# A helical minibinder against a CRAL-TRIO protein

The starting design was a helical minibinder of 77 residues, for which the model found no reliable placement on the target, a CRAL-TRIO domain-containing protein from the stable fly, Stomoxys calcitrans.

Target sequence: MPPYDNPEIQPNEDVYRLGQYGYQMKDRIYLARFYYRASRNLEETKLLIEANYHFRSKHPNVFFNRDPDSDSIQQSTEFFHMVTLPGLTTDNSRVTLVKLKSTDANMMHHIEDVKYLFTFYDYRVSLPDVVENGKPYIVNGVIQIVDMKGITMRHAAKTSFTILAAAIKYLQKCCPSTLKGLHLVNCPSYINRLFAW

Starting design: DEEEEVSKEKLQDYLKFVADETDSPSSEFVMLLFSLGKDDPEAFLEYLKEISKMDEDERKEHFRDMQEVIEFIRKFR

In silico complex, binder last:
Amino acid sequence: MPPYDNPEIQPNEDVYRLGQYGYQMKDRIYLARFYYRASRNLEETKLLIEANYHFRSKHPNVFFNRDPDSDSIQQSTEFFHMVTLPGLTTDNSRVTLVKLKSTDANMMHHIEDVKYLFTFYDYRVSLPDVVENGKPYIVNGVIQIVDMKGITMRHAAKTSFTILAAAIKYLQKCCPSTLKGLHLVNCPSYINRLFAW
Amino acid sequence: DEEEEVSKEKLQDYLKFVADETDSPSSEFVMLLFSLGKDDPEAFLEYLKEISKMDEDERKEHFRDMQEVIEFIRKFR
């Protein structure tokens, strides 16, 4: 079912109502995502927003001091890139792809790379998923694809699983969108053996 | 070649030491990682050196977190 047949996403009362309180479009979209995820229950929306803020305050190493002009963020953009794929899935999910630009594990700085990833996601959730006749639409579902081609045990050695576990908790409990899928593609055979453990 | 063989031997010795000193799922997981290290023994050695810097509680937390991440990813495979 196409997302533009869903009256709850645009132009819906949520986005227009926030506009009546003077919120800018990016902020209206961001807040509307929480409301949509909370099944349009205002008290649950408040709790979800508070949980998001609380989680971020507990993880300043990945959520704070995210200067896009910093050398560390610039380094991450040379190591891997993220793209939002055009269109939506048949179940109205937005798809994002993460892919290495370099297979050199020495370019990996995992905590800073996660900062970059969350900066991208924060930017993305402030934008509409579809614009039709000048009207913004949002969807609740997100699918993340990770292209694992070129990943080696050297990359695994540089990975902080503590940060990854935290990121998973964020996606499950605090994120303004619902993670509908996580797909690791082009995995080397030894990575597949690890996941079969 | 010779350097690769020495690295594998060092990894095996360290892994055996860890397994002998602990009777935990972490030891079994480390043995699995060693079997995977045939493709990149230097990276495996670097990984084991990093975990050897941890105390026992830190190592348990590390492997618990890794297991949690792997289980989450398997949920979506």
């Amino acid at each position: 079912m196409p997302p533009y047949d869903n009256p709850e996403i645009q132009p819906n009362e949520d986005v227009y109502r926030l506009g009546q309180y003077g919120y800018q479009m990016k902020d209206r979209i961001y807040l509307a995502r929480f409301y949509y995820r909370a099944s349009r229950n205002l008290e649950e929306t408040k709790l979800l927003i508070e949980a998001n803020y609380h989680f971020r305050s507990k993880h300043p190493n990945v959520f704070f001091n995210r200067d896009p002009d910093s050398d560390s963020i610039q380094q991450s953009t040379e190591f891997f890139h993220m793209v939002t794929l055009p269109g939506l899935t048949t179940d109205n999910s937005r798809v994002t792809l993460v892919k290495l630009k370099s297979t050199d594990a020495n370019m990996m700085h995992h905590i800073e790379d996660v900062k970059y990833l969350f900066t991208f996601y924060d930017y993305r959730v402030s934008l509409p998923d579809v614009v039709e006749n000048g009207k913004p639409y949002i969807v609740n579902g997100v699918i993340q694809i990770v292209d694992m081609k070129g990943i080696t045990m050297r990359h695994a050695a540089k990975t902080s699983f503590t940060i990854l576990a935290a990121a998973i908790k964020y996606l499950q409990k605090c994120c303004p969108s619902t993670l509908k899928g996580l797909h690791l593609v082009n995995c080397p055979s030894y990575i597949n053996r690890l996941f079969a453990w | 070649d010779e350097e690769e063989e020495v690295s594998k031997e060092k990894l095996q010795d360290y892994l055996k030491f860890v397994a002998d000193e602990t009777d935990s799922p972490s030891s079994e997981f480390v043995m699995l990682l060693f079997s995977l290290g045939k493709d990149d023994p230097e990276a495996f050695l670097e990984y084991l050196k990093e975990i050897s810097k941890m105390d026992e509680d830190e190592r348990k937390e590390h492997f618990r977190d890794m297991q949690e991440v792997i289980e989450f990813i398997r949920k979506f495979r």

All structures and effects described here came from a structure prediction model and may not reflect real binding. Each variant was built on the reference, meaning the best design up to that point, and compared with it. Below, residues numbered up to 77 are the binder's, and those above 150 are the target's.

## The binder's helical faces

The first variant combined L36M in helix 2 with F72V in helix 4. With the starting pose uncertain, neither old residue had known partners. The pair brought no predicted gain or loss and was not kept. M36 lay against M153, Y190 and L194, and V72 against I168, but these plausible hydrophobic contacts did not lift the design.

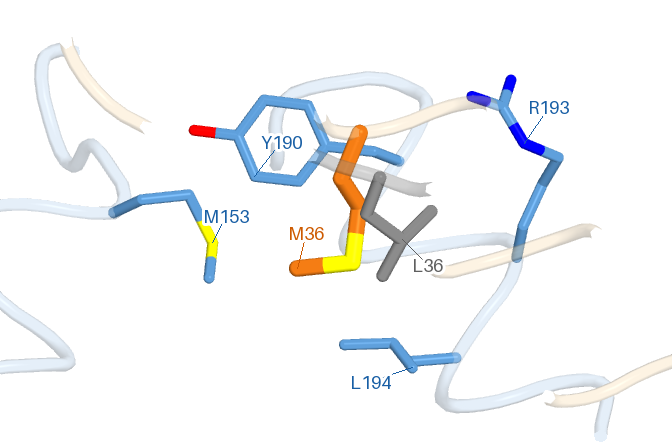
L36M near the target's M153, Y190, R193 and L194, with the old side chain gray, the new one orange and target residues blue. Each close-up shows one of several predicted models, with close polar atoms joined by dashes; the discussion ignores those that don't recur across predictions.

Y47I in helix 3 and F76S in helix 4 removed aromatic rings that likewise had no assignable contacts. This variant ranked level with the reference. Its pose was also uncertain, so it revealed little about either position.

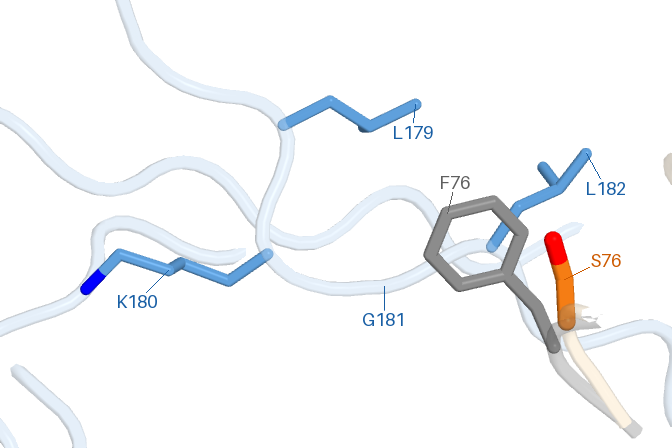
F76S with the target's L179, K180, G181 and L182.

R74F and F76M changed helix 4, again at residues without established partners. The computed outcome was essentially unchanged. F74 rested on L194 and F195, and M76 on G181 and L182, yet the starting design remained the reference.

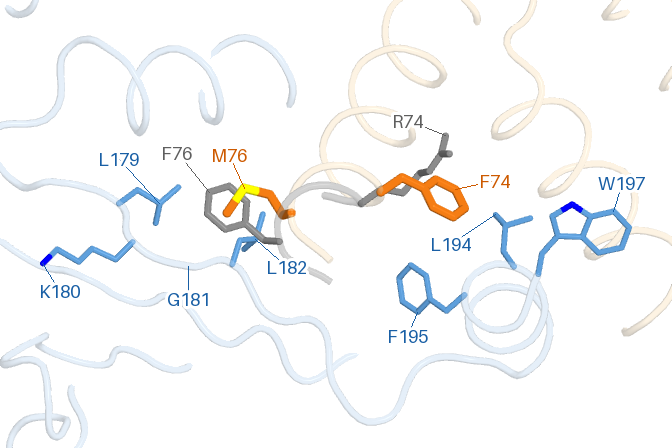
F76M and R74F with the target's L179 to L182, L194, F195 and W197.

The next variant paired D40L, in the loop between helices 2 and 3, with Y47K. Neither original residue had a dependable position on the target. It scored below the reference. With no trustworthy pose before or after, contacts could not explain the loss.

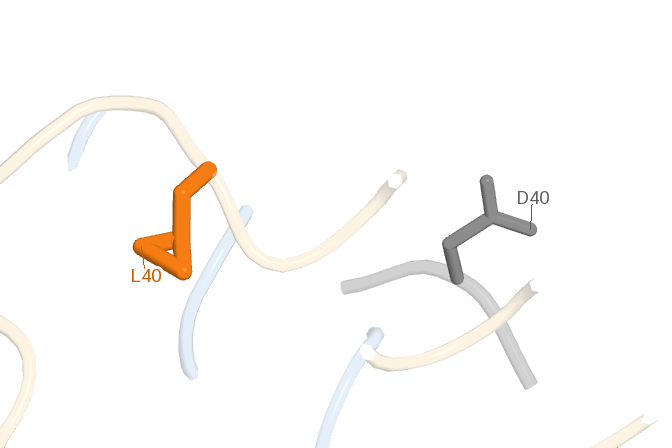
D40L, with the old binder laid onto the new pose and no target residue near enough to draw.

## Helix 4 and its neighboring helices

H62N and D65G replaced a histidine and an aspartate in helix 4, both without defined contacts. The result was a predicted gain, and this variant became the reference. N62 sat against F161, while G65 only grazed F161 and A165. Less bulk and charge may have let the helix approach this nonpolar patch, although neither replacement could be credited alone.

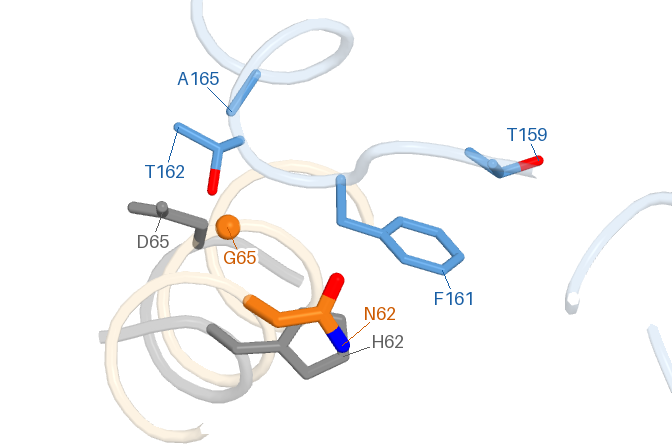
D65G and H62N with the target's T159, F161, T162 and A165.

E61N was then combined with R74F. In the reference, E61 brushed T162, while R74 lay on W197 and hydrogen-bonded to the backbone of F195 and W197. The variant ranked lower and lost its reliable pose. Phenylalanine cannot supply arginine's side-chain hydrogen bonds, which was a possible cause. R74F had been tolerated earlier, but in a design with no settled pose to lose.

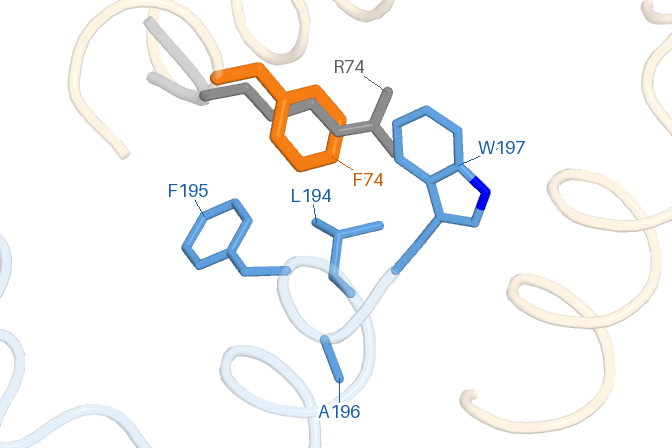
R74F with the target's L194, F195, A196 and W197.

In helix 2, F29E replaced a ring that rested on W197, and D39Y replaced an acid that formed a salt bridge with R193. A large predicted loss followed, and the binder could no longer be placed with confidence. Putting a charge at a hydrophobic contact may have been costly, as may losing the ion pair.

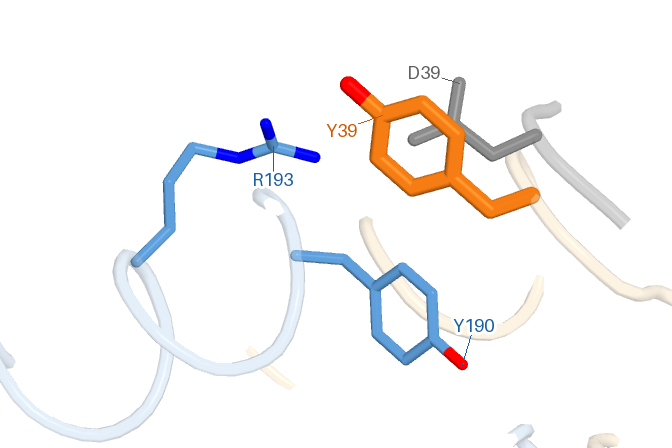
D39Y, laid onto the earlier design's pose, with the target's Y190 and R193.

E46I and N62I introduced isoleucines where E46 had lightly touched R154 and A157, and N62 had contacted F161. By the model, this variant was far less likely to bind, and its pose was unresolved. Removing an acid beside R154, or crowding F161 with a branched side chain, could each have contributed.

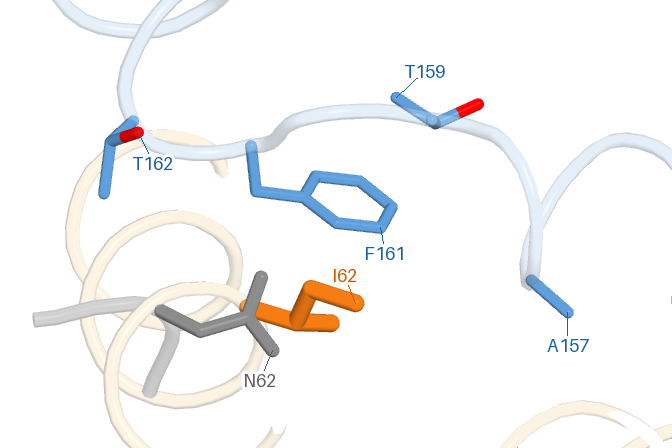
N62I with the target's A157, T159, F161 and T162.

A43V and I73F enlarged nonpolar side chains. A43 had lain against M153 and R154, and I73 against L184 and F195. The combination was computed to be unfavorable, leaving no dependable pose. One or both sites perhaps lacked room for the added volume.

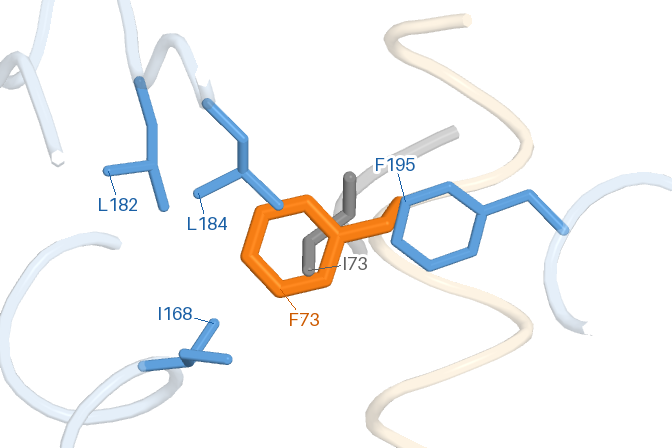
I73F with the target's I168, L182, L184 and F195.

S35M came with E50Q. The serine had hydrogen-bonded to R193, and the glutamate had rested on A157. This variant scored below the reference, with uncertain placement. Methionine has no hydroxyl to offer R193, which suggested one explanation, though the loss of charge at position 50 could also have mattered.

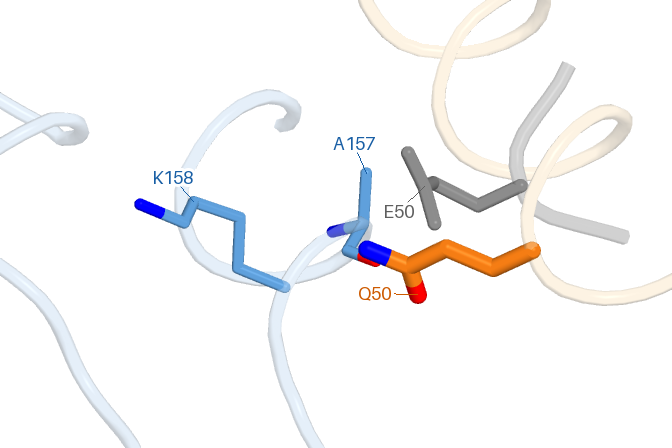
E50Q with the target's A157 and K158.

N62Y and I70L altered residues that had contacted F161 and the L194/W197 patch, respectively. The outcome was a predicted loss. Y62 lay on A157 and F161 and hydrogen-bonded to the A156 backbone, while L70 shifted to F195. Elsewhere, L36, E46 and Y47 gained packing, but the S35–R193 hydrogen bond and the E42–R154 and E68–K169 salt bridges disappeared. The larger ring may have displaced the binder, so that local gains came at the expense of the wider fit.

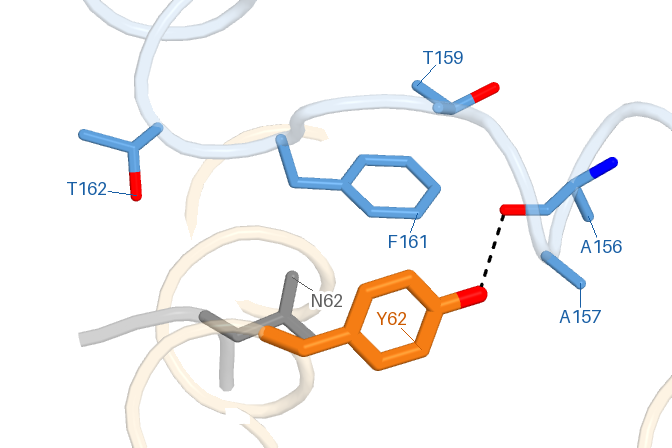
N62Y with the target's A156, A157, T159, F161 and T162.

## Around the target's M153 and I168

A43G removed the methyl group that met M153 and R154, while F72Y added a hydroxyl to a ring lying among I168, Q172, L179 and L182. This variant ranked higher, and both replacements were carried forward. G43 made only slight contact with its old partners, and Y72 now lay along A165, I168, K169 and Q172. D40 and N62 gained hydrogen bonds to the backbone of M153 and F161, respectively, though the E68–K169 salt bridge was lost. Glycine may have allowed a closer approach, and tyrosine may have suited the partly polar surface, but their effects were not separated.

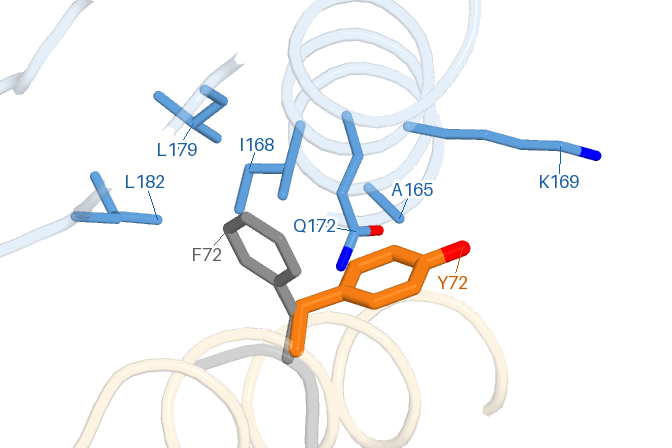
F72Y with the target's A165, I168, K169, Q172, L179 and L182.

D40E, made alone, lengthened a loop residue that had packed against M153 and hydrogen-bonded to its backbone. It was computed to be favorable and gave the new reference. E40 kept those interactions, reached T152 and Y190, and formed a hydrogen bond with Y190. L32 also met Y190 and R77 met F195, while D39 lost its salt bridge to R193. The extra methylene apparently let the same acidic group span M153 and Y190.

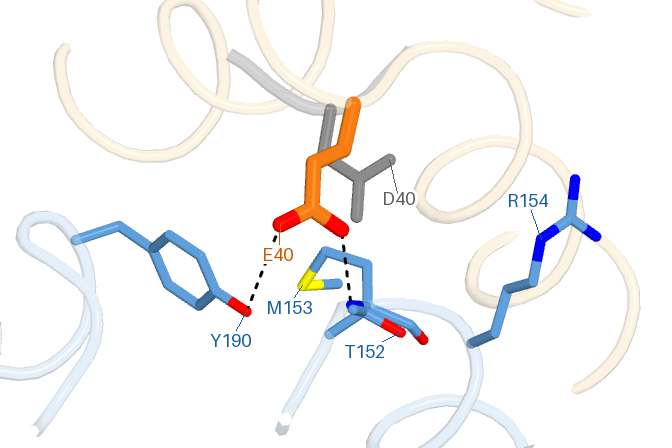
D40E with the target's T152, M153, R154 and Y190.

G65D restored the original aspartate where glycine had skimmed F161, T162 and A165. It was paired with I73F, at a residue then touching L182, L184 and F195. The model judged this variant less likely to bind. D65 packed against F161 and T162 and hydrogen-bonded to T162, F73 added I168 to its contacts, Q67 reached W197, and the E68–K169 salt bridge returned. However, the E40–Y190, E61–T162 and N62–F161 hydrogen bonds were lost. Extra bulk probably shifted helix 4, consistent with the earlier results at both positions.

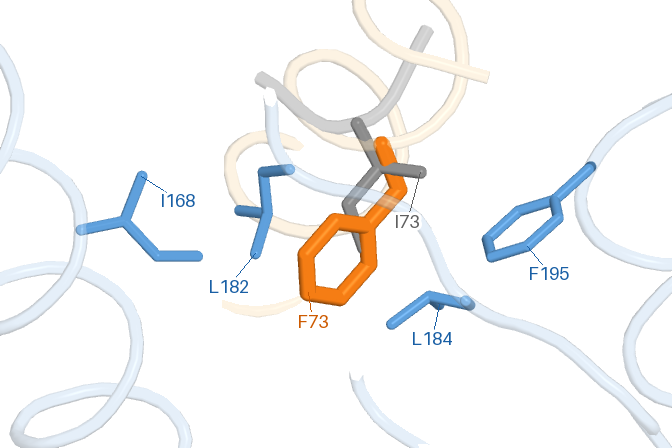
I73F with the target's I168, L182, L184 and F195.

## Helices 2 and 3 and their connecting loop

E40R and E42L replaced the glutamate that spanned T152, M153 and Y190 and the one that formed a salt bridge with R154. The variant ranked far lower and had no credible pose. Arginine could not accept hydrogen bonds as glutamate had, and it brought positive charge near R154 just as leucine removed a countercharge. Either might have been damaging.

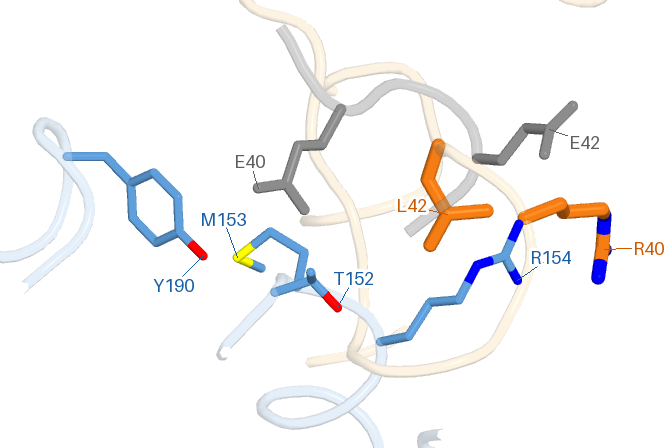
E40R and E42L, laid onto the earlier design's pose, with the target's T152, M153, R154 and Y190.

E28K reversed the charge of a residue resting on W197, and E42N neutralized the partner of R154. The predicted loss was large, with no reliable placement. Both variants lacking E42 had now fared badly, which pointed to its salt bridge, although each also carried a charge reversal elsewhere.

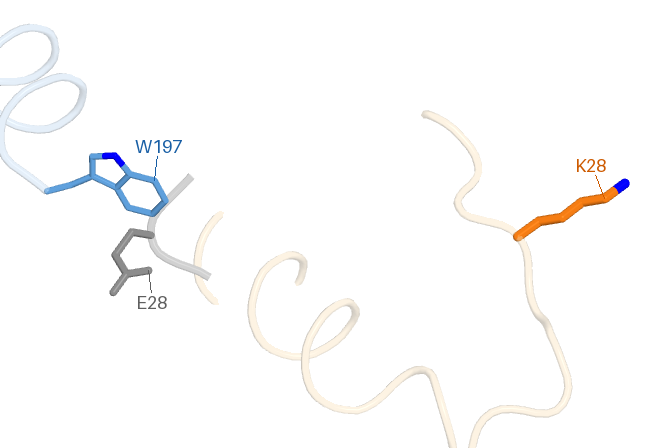
E28K, laid onto the earlier design's pose, with the target's W197.

L36A shortened a side chain touching M153 and Y190, while Y47F removed the hydroxyl from a ring lying on M153, A156 and A157. The pair scored above the reference and was kept. Both new residues retained the same partners, and N62 lost its hydrogen bond to the F161 backbone, so the contacts did not explain the gain. Less crowding at 36 or a better nonpolar match at 47 were possibilities.

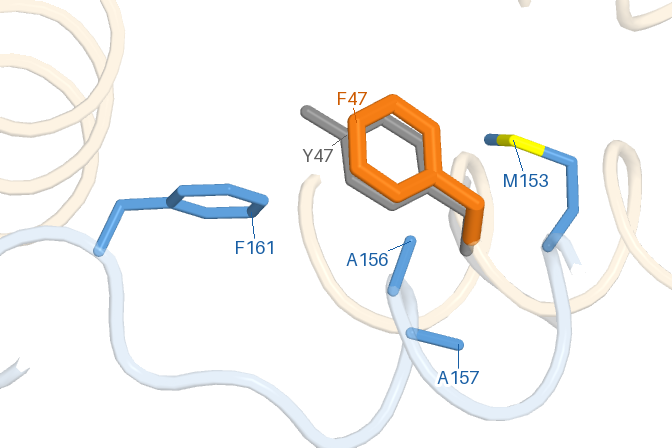
Y47F with the target's M153, A156, A157 and F161.

F47H, on its own, changed the ring that covered M153, A156 and A157. It was computed to be strongly unfavorable, and the pose became uncertain. A smaller, more polar ring probably suited this methionine and alanine surface poorly. That reading also fitted the earlier loss with lysine, while the isoleucine variant had been uninformative.

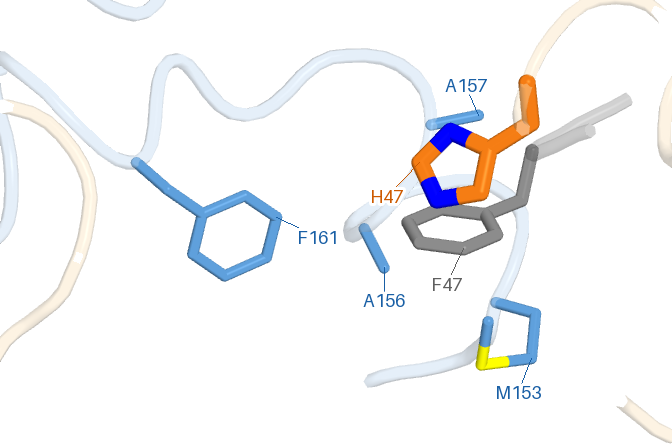
F47H, laid onto the earlier design's pose, with the target's M153, A156, A157 and F161.

## What the target wants from a binder

The best design was the reference reached with L36A and Y47F, which also carried D40E, A43G, H62N, D65G and F72Y. It ranked far above the start and had a confidently predicted interface.

Final design: DEEEEVSKEKLQDYLKFVADETDSPSSEFVMLLFSAGKDEPEGFLEFLKEISKMDEDERKENFRGMQEVIEYIRKFR

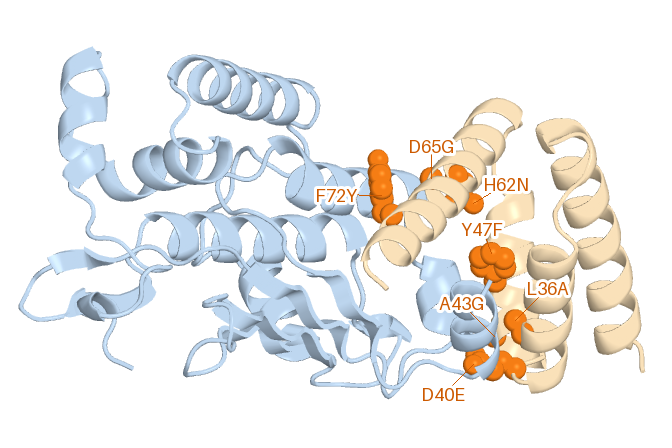
The final complex, with the target pale blue, the binder pale orange and side chains that differ from the start shown as orange spheres.

The predictions favored hydrophobic cover for the target's M153, A156 and A157, supplied by the binder's F47 with help from A36 and F44 at M153. Along helix 4, M66 met F161, V69 met L164, A165 and I168, I70 met L194, and I73 met L184 and F195. Aromatic Y72 and F76 covered the region from I168 to L182. Several of these residues were never varied, so their importance was inferred from the structure alone.

Around that nonpolar core, the model favored polar groups with the right reach: glutamate at 40 for the M153 backbone and Y190, acids at 42 and 46 for R154, serine at 35 for R193, and arginine at 74 for the backbone near L194. Small residues appeared to suit positions 36, 43 and 65, and a compact asparagine position 62.

The predictions argued against histidine at 47, against removing acids near R154, and against extra bulk at 43, 62, 65 or 73. Only D40E and F47H were tested alone, so the other preferences were less certain. Added contacts were no guarantee of a predicted gain when hydrogen bonds elsewhere were lost.